# Nanobody design review: alkylmercury lyase

The target was alkylmercury lyase from Micrococcaceae.

Target sequence: MDFELRTIPGCPNSGPALKLFREALAAEGKDAEPLAVREVTSETEAKELRFHGSPSFIAEGRDLFPAESAPALSCRLYRTGNGLAGLPSPESLRGALHGLDSHE

Starting nanobody, numbered sequentially along the chain: EVQLQESGGGLVQAGGSLRLSCAASGSNISDYIMGWYRQAPGKQREVVAVIFNPVHTYYVDSVKGRFTISRDNAKNTVYLQMNSLKPEDTAVYYCNVIPPGSSDPREWGKGTLVTVSS

A model of the two together, with the target as the first chain:
Amino acid sequence: MDFELRTIPGCPNSGPALKLFREALAAEGKDAEPLAVREVTSETEAKELRFHGSPSFIAEGRDLFPAESAPALSCRLYRTGNGLAGLPSPESLRGALHGLDSHE
Amino acid sequence: EVQLQESGGGLVQAGGSLRLSCAASGSNISDYIMGWYRQAPGKQREVVAVIFNPVHTYYVDSVKGRFTISRDNAKNTVYLQMNSLKPEDTAVYYCNVIPPGSSDPREWGKGTLVTVSS
């Protein structure tokens, strides 16, 4: 199964997002070795990828958090608790990864 | 260890304006996600506006076009300019900050009361 983290240059959450993704994959018993990082650098690329902002967590070419927003070369917000943050919660990311197993 | 102090609330007539300030100390917040939230009596706390990276903003629909969030990194301070105030904007306003690498809001400030009279 292919996993990809999509970011933009200079996003302060790029490093933390990579750590979060690796930890969530390990917690769900998935191999994190094939996890790739892709920097999205143009509006054309963002549109082609349906990139909803940095960071985006991708499995098998699909965004683990399908978004309502238009594709954008920007940072991204996730709903967490009673607020908005730049990363999903570890629990939400693990839940999204666990949902991939439901295609068993 | 970020400490937040909200100020600028008060009583204002409908149609008026207020500027809220959130001064941060203990850490530089220039890379943080900064938000203003409000809680009216008997209601849940709701997001009002968020600023993330230097130029991106989010507003709840009920304040869009009337409220403006901004930051001054030199003063380590976030602002909420509130124009065309309505009685429905009456609430305690809180700021909050979320550092890079966190998915949870940090400690809430004490808030500042905004009362809009008709």

All structures were modelled, and every binding outcome was predicted from a computed interface score rather than measured.

## Trial 1: I33->S, I98->G, P105->L

In the starting design, the first reference, binder I33 lay against target L77 and A85, I98 met target A85, and P105 grazed target T80. Computed binding fell sharply when all three were replaced. No reliable pose emerged, plausibly because losing both isoleucines removed hydrophobic cover from target A85.

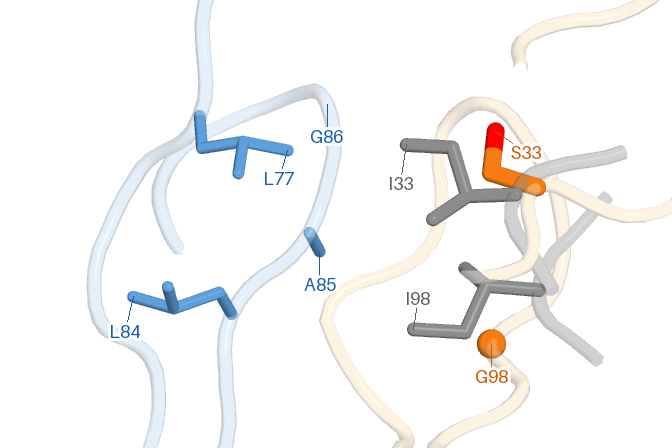
I33->S and I98->G, with old side chains gray, new ones orange, and target L77, L84, A85 and G86 blue. The close-ups each come from a single predicted structure, whose polar contacts are dashed; the description keeps to bonds found in a majority of the models.

## Trial 2: V50->L, S103->K

Binder V50 in CDR2 contacted target L77 and L84, while S103 in CDR3 touched target L87 and hydrogen-bonded through its backbone to target T80. The variant was predicted to bind far worse. It could not be placed with confidence; either longer side chain may have crowded the interface.

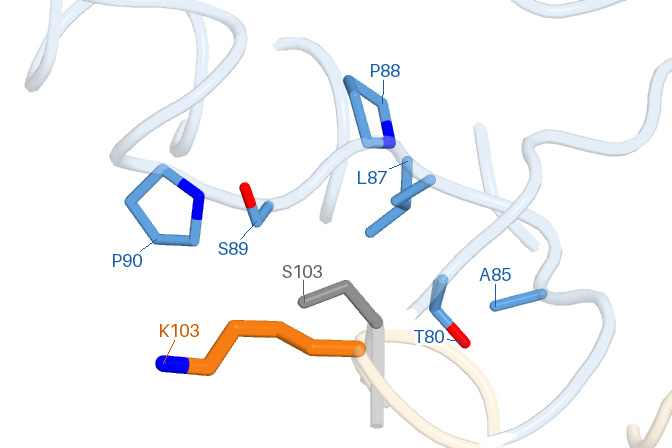
S103->K beside target T80, A85, L87 and P88.

## Trial 3: I33->R, P100->L

Binder I33 in CDR1 covered target L77 and A85, and P100 in CDR3 rested on target P12. The replacements were predicted to be strongly deleterious. The binding geometry was unresolved, but charge on a nonpolar patch and loss of proline's rigidity were both possible causes.

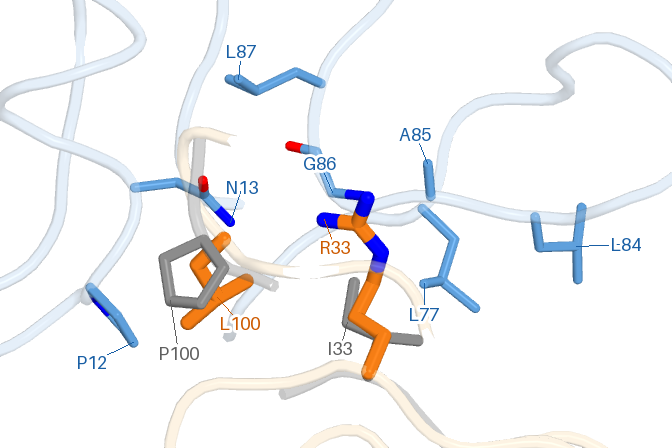
I33->R and P100->L laid onto the earlier pose, near target P12, L77 and A85.

## Trial 4: D31->Y

Binder D31 in CDR1 sat against target P12. Tyrosine was predicted to be neutral and was not kept. It found no stable partner. Binder I33 and F52 gained target P12, and F52 also target R76, perhaps offsetting the packing that I33 lost with target L77 and A85, and Y58 with target L84.

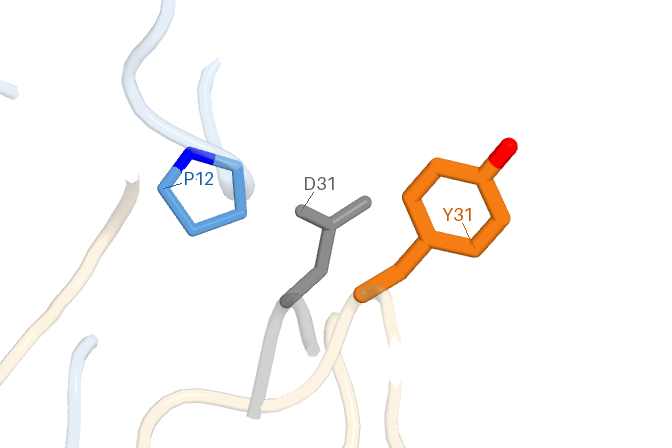
D31->Y near target P12.

## Trial 5: I98->Y, G101->R

In CDR3, binder I98 touched target A85, and the G101 backbone hydrogen-bonded to target N13. This pair was far inferior by the score. No dependable pose was found, possibly because the loop had too little room for the added bulk.

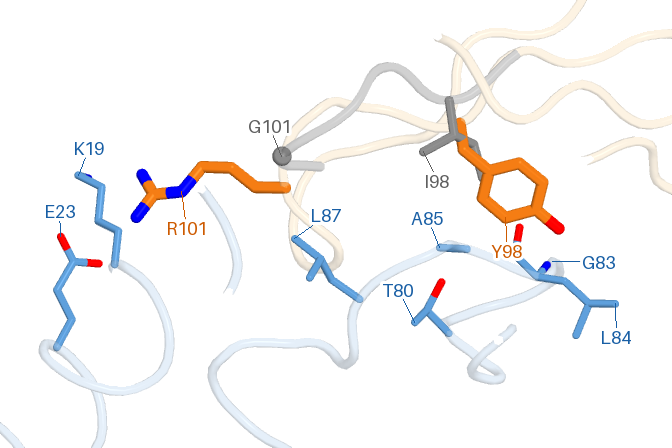
I98->Y and G101->R laid onto the earlier pose, with target K19, E23, A85 and L87.

## Trial 6: R106->H

Binder R106 in CDR3 had no lasting contact with the target. With histidine, computed binding went up, and the variant became the reference. H106 also lacked a steady partner, and binder I33 lost its packing against target L77, so the contacts did not explain the gain.

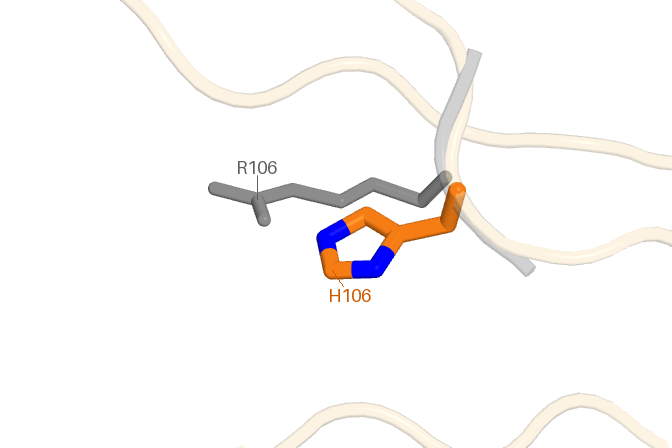
R106->H, with no target residue close enough to draw.

## Trial 7: G101->D

Binder G101 used its backbone to bond to target N13. The aspartate variant was predicted to bind worse than the reference. D101 leaned on target P16 and the hydrogen bond disappeared, suggesting that glycine's small size or flexibility had let the backbone approach.

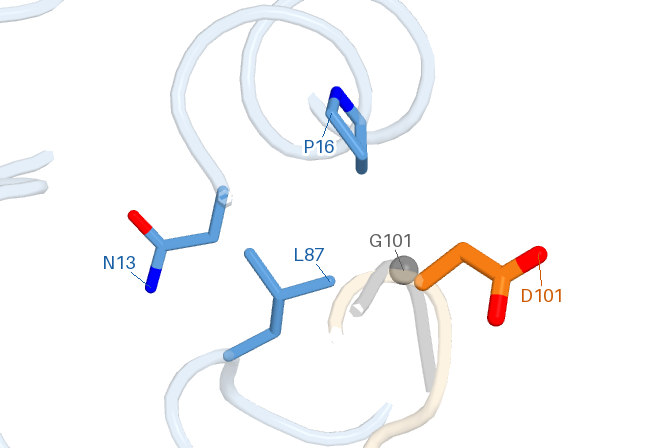
G101->D among target N13, P16 and L87.

## Trial 8: Y58->R

Binder Y58 in CDR2 lay across target L77 and L84. Arginine was predicted to destabilize the complex. It only skimmed target H52, S69, A72, S74 and C75. Binder I33 gained target C75, but V50 and F52 both lost target L77. An aromatic ring probably suited the leucines better than a flexible, charged chain.

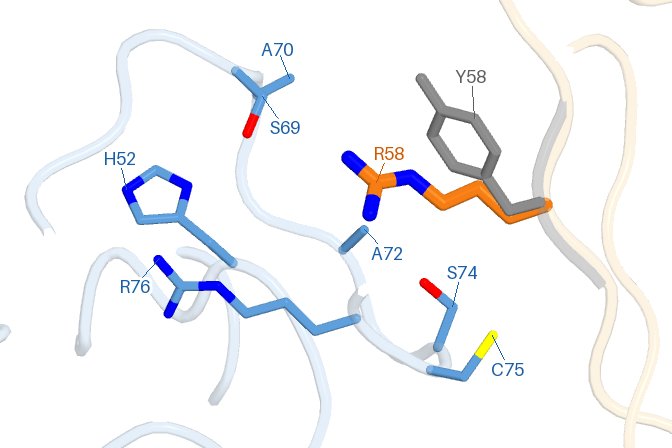
Y58->R, with the old binder laid onto the new pose, near target H52, S69, S74 and C75.

## Trial 9: I33->L, F52->P

In the reference, binder I33 only brushed target N13 and G86, while F52 in CDR2 contacted target C75, R76 and L77. The pair was predicted to be beneficial and was carried forward. L33 reached target A85, and P52 kept target C75 and L77. Binder D31, N53 and H56 gained packing with target P12, C75 and S74, respectively. The compact proline may have let the loops settle closer, though its effect was not separated from leucine's.

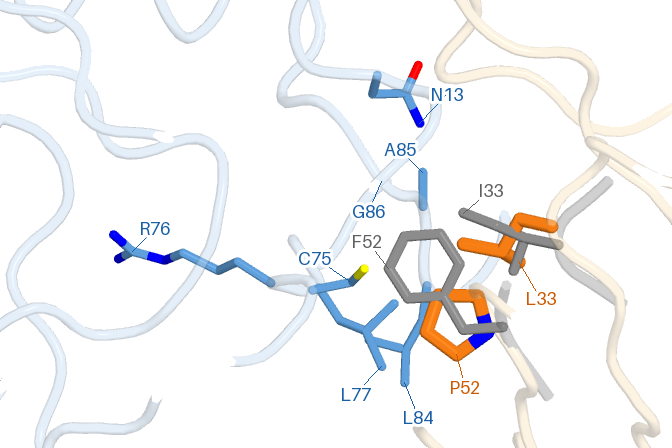
F52->P and I33->L with target C75, R76, L77 and A85.

## Trial 10: N53->S

Binder N53 in CDR2 rested against target C75. Computed binding stayed about the same with serine, and asparagine was retained. The shorter S53 hardly reached that cysteine, suggesting that this packing contributed little.

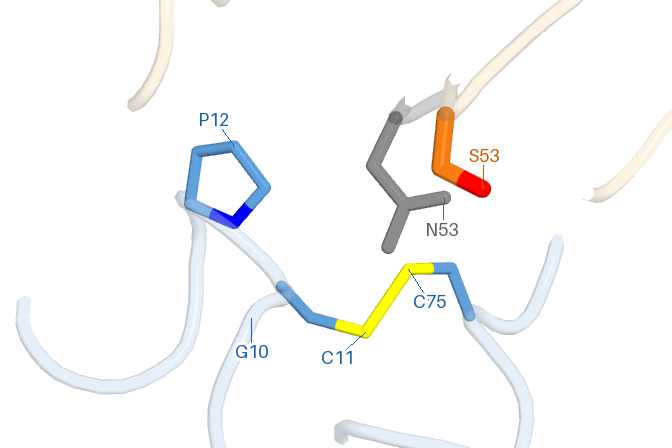
N53->S near target G10, C11, P12 and C75.

## Trial 11: I98->V, S102->R, P105->K

Within CDR3, binder I98 met target A85, S102 grazed target L87, and P105 lay on target N82. The triple replacement was superior by the score and became the reference. V98 only brushed target L84, R102 lightly touched target N13, A85 and L87, and K105 had no stable partner. The benefit may have been indirect, since binder L33 gained target L77 and H106 gained target N82 and G83. No single replacement could be credited.

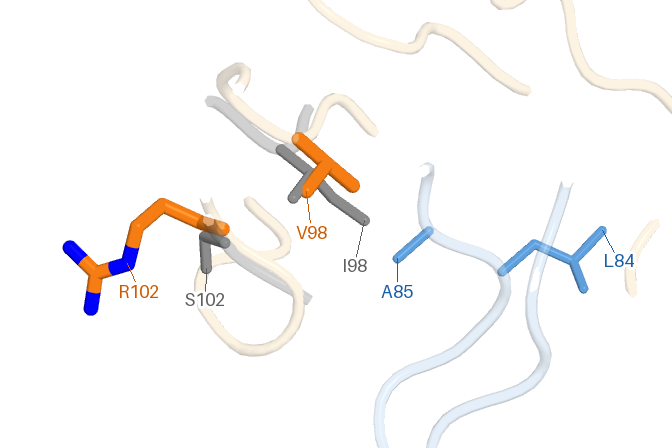
I98->V and S102->R with target L84 and A85.

## Trial 12: L33->K, P52->F

Binder L33 covered target L77 and A85, and P52 contacted target C75 and L77. Computed binding dropped steeply with lysine and phenylalanine. The variant had no trustworthy pose. Lysine may have brought charge onto the nonpolar patch, as suspected for arginine in trial 3, but the restored ring could also have contributed.

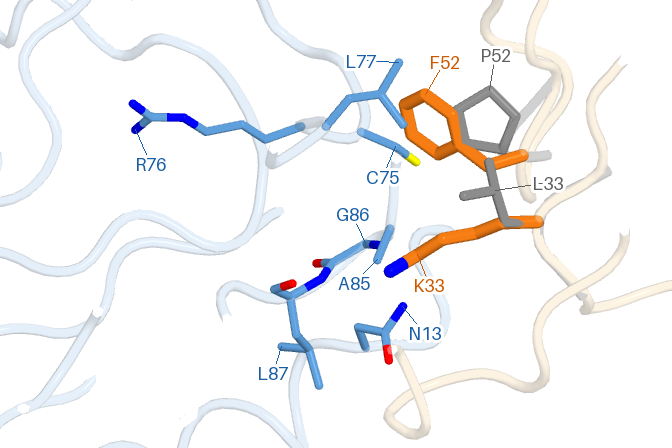
L33->K and P52->F laid onto the earlier pose, near target C75, L77 and A85.

## Trial 13: L33->I, H56->T, D104->A

Binder L33 touched target L77 and A85; H56 in CDR2 bonded to the target L73 backbone and contacted target S74; D104 grazed target N82. Together, the replacements were predicted to destabilize the complex greatly. I33 and T56 preserved the packing, and the A104 backbone bonded to target N82. However, the bond to target L73 vanished, as did one from binder H106 to the target L84 backbone. Threonine was probably too short to substitute for histidine.

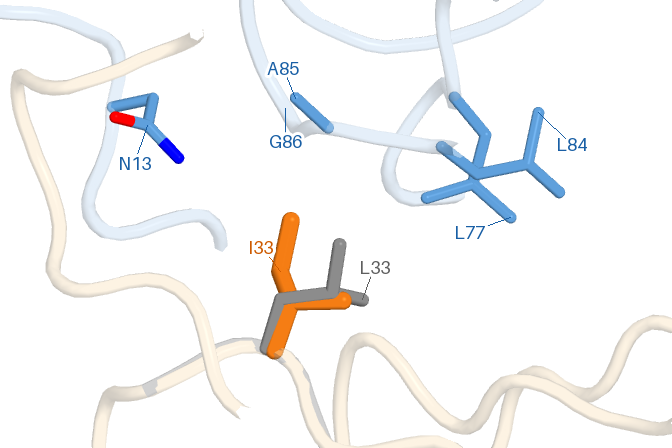
L33->I beside target L77, L84 and A85.

## Trial 14: H56->I, P100->S

Binder H56 engaged target L73 and S74, while P100 sat on target P12. The resulting design was predicted to bind much worse. I56, whose side chain cannot hydrogen-bond, had no steady contact, and S100 only skimmed target P12 and N13. Binder D31, L33 and P52 lost target P12, L77 and C75, respectively. New contacts from binder V98 to target A85 and from S103 to the target P88 backbone apparently could not compensate.

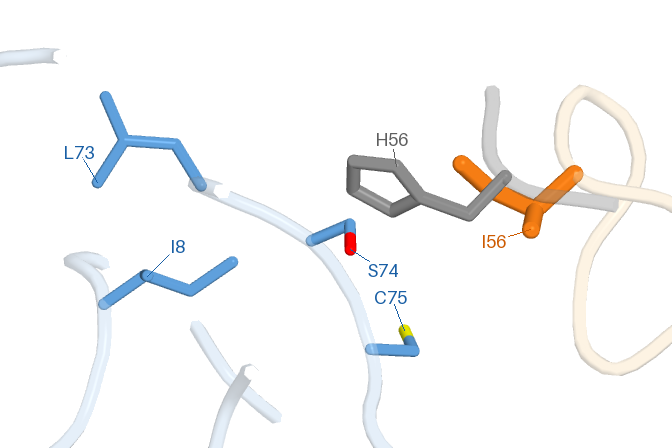
H56->I near target I8, L73, S74 and C75.

## Trial 15: H106->N

Binder H106 lay against target N82 and G83 and hydrogen-bonded to the target L84 backbone. Asparagine was predicted to be deleterious. N106 contacted target N82 and bonded to its backbone, but lost target G83 and L84. Histidine's ring likely offered better reach and more packing surface along this loop.

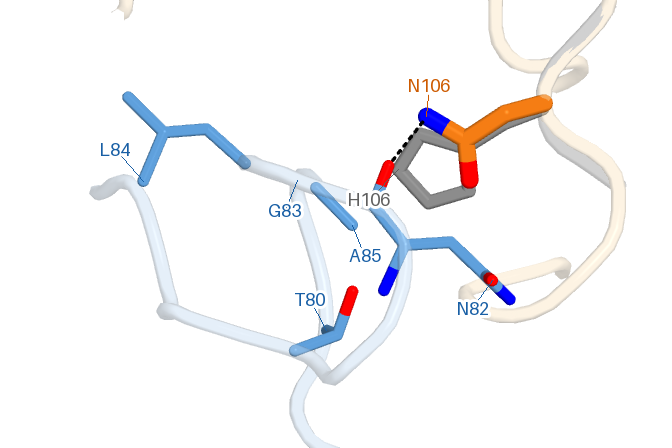
H106->N beside target N82, G83 and L84.

## Trial 16: L33->I, Y58->R, V98->I

Binder L33 met target L77 and A85, Y58 covered target L77 and L84, and V98 brushed target L84. By the score, the combination was far inferior. I33 kept its partners, I98 reached target A85, and H106 added contacts with target N82 and L84. However, R58 merely grazed target L77, binder D31 lost target P12, and H56 lost its bond to target L73. As in trial 8, removing tyrosine from the leucines probably contributed.

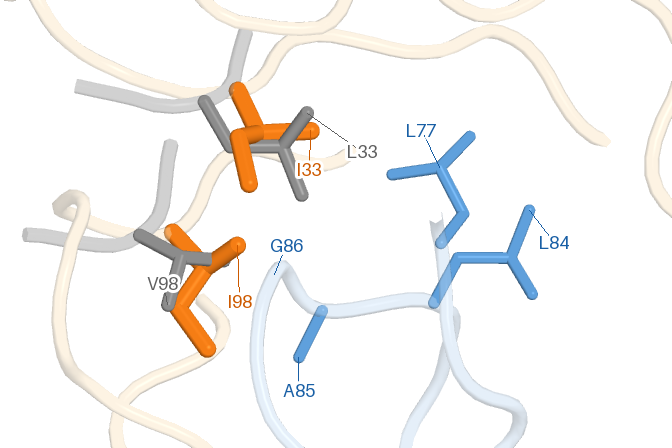
L33->I and V98->I with target L77, L84, A85 and G86.

## Trial 17: N53->L, P100->D

In this reference, binder N53 bonded to the target G10 backbone and touched target C75, while P100 rested on target P12. Computed binding went down by a large margin. L53 moved onto target P12 and D100 onto target P16. Binder G101 traded its bond to target N13 for one to target L87, S103 gained contacts with target T80 and N82, and H106 lost its bond to target L84. This suggested a less favorable CDR3 arrangement, although neither replacement was tested alone.

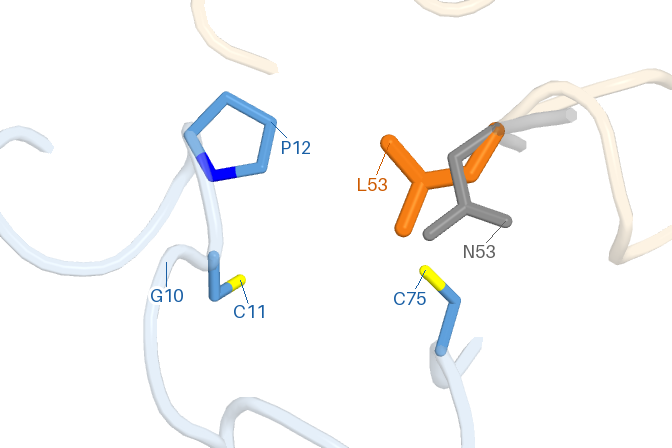
N53->L near target G10, C11, P12 and C75.

## The final design

The best design came from trial 11 and carried I33->L, F52->P, I98->V, S102->R, P105->K and R106->H. It was predicted to bind far better than the start, with moderate confidence in the modelled interface.

Final sequence: EVQLQESGGGLVQAGGSLRLSCAASGSNISDYLMGWYRQAPGKQREVVAVIPNPVHTYYVDSVKGRFTISRDNAKNTVYLQMNSLKPEDTAVYYCNVVPPGRSDKHEWGKGTLVTVSS

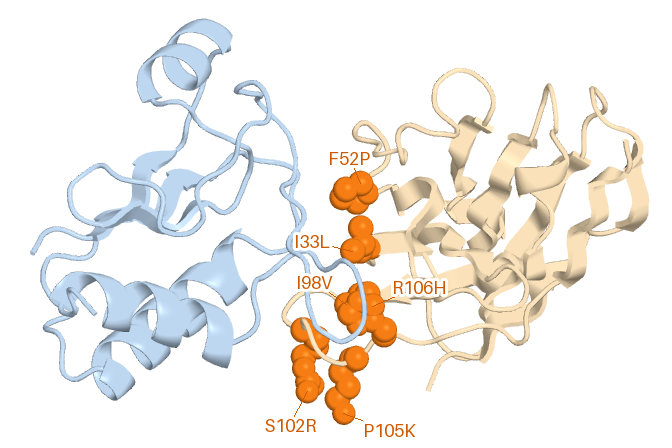
The final complex, with the target pale blue, the binder pale orange, and side chains that differ from the start as orange spheres.

## What this target wants from a binder

The predictions favored hydrophobic cover over target C75, L77, L84 and A85, supplied by aliphatic binder L33, V47 and V50, compact P52 and aromatic Y58. Around that patch, they favored side chains able to hydrogen-bond to loop backbone: binder H56 to target L73, and H106 and framework Y37 to target L84. At target P12 and N13, they favored binder P100 for packing and G101 for its backbone bond. Binder positions 31 and 53 tolerated tyrosine and serine, respectively, in earlier references.

The clearest replacements to avoid were Y58->R, G101->D and H106->N, each predicted to weaken binding alone. Designs that made binder position 33 polar or charged, or replaced H56 or P100, all had much lower computed binding, but those warnings came only from combined replacements.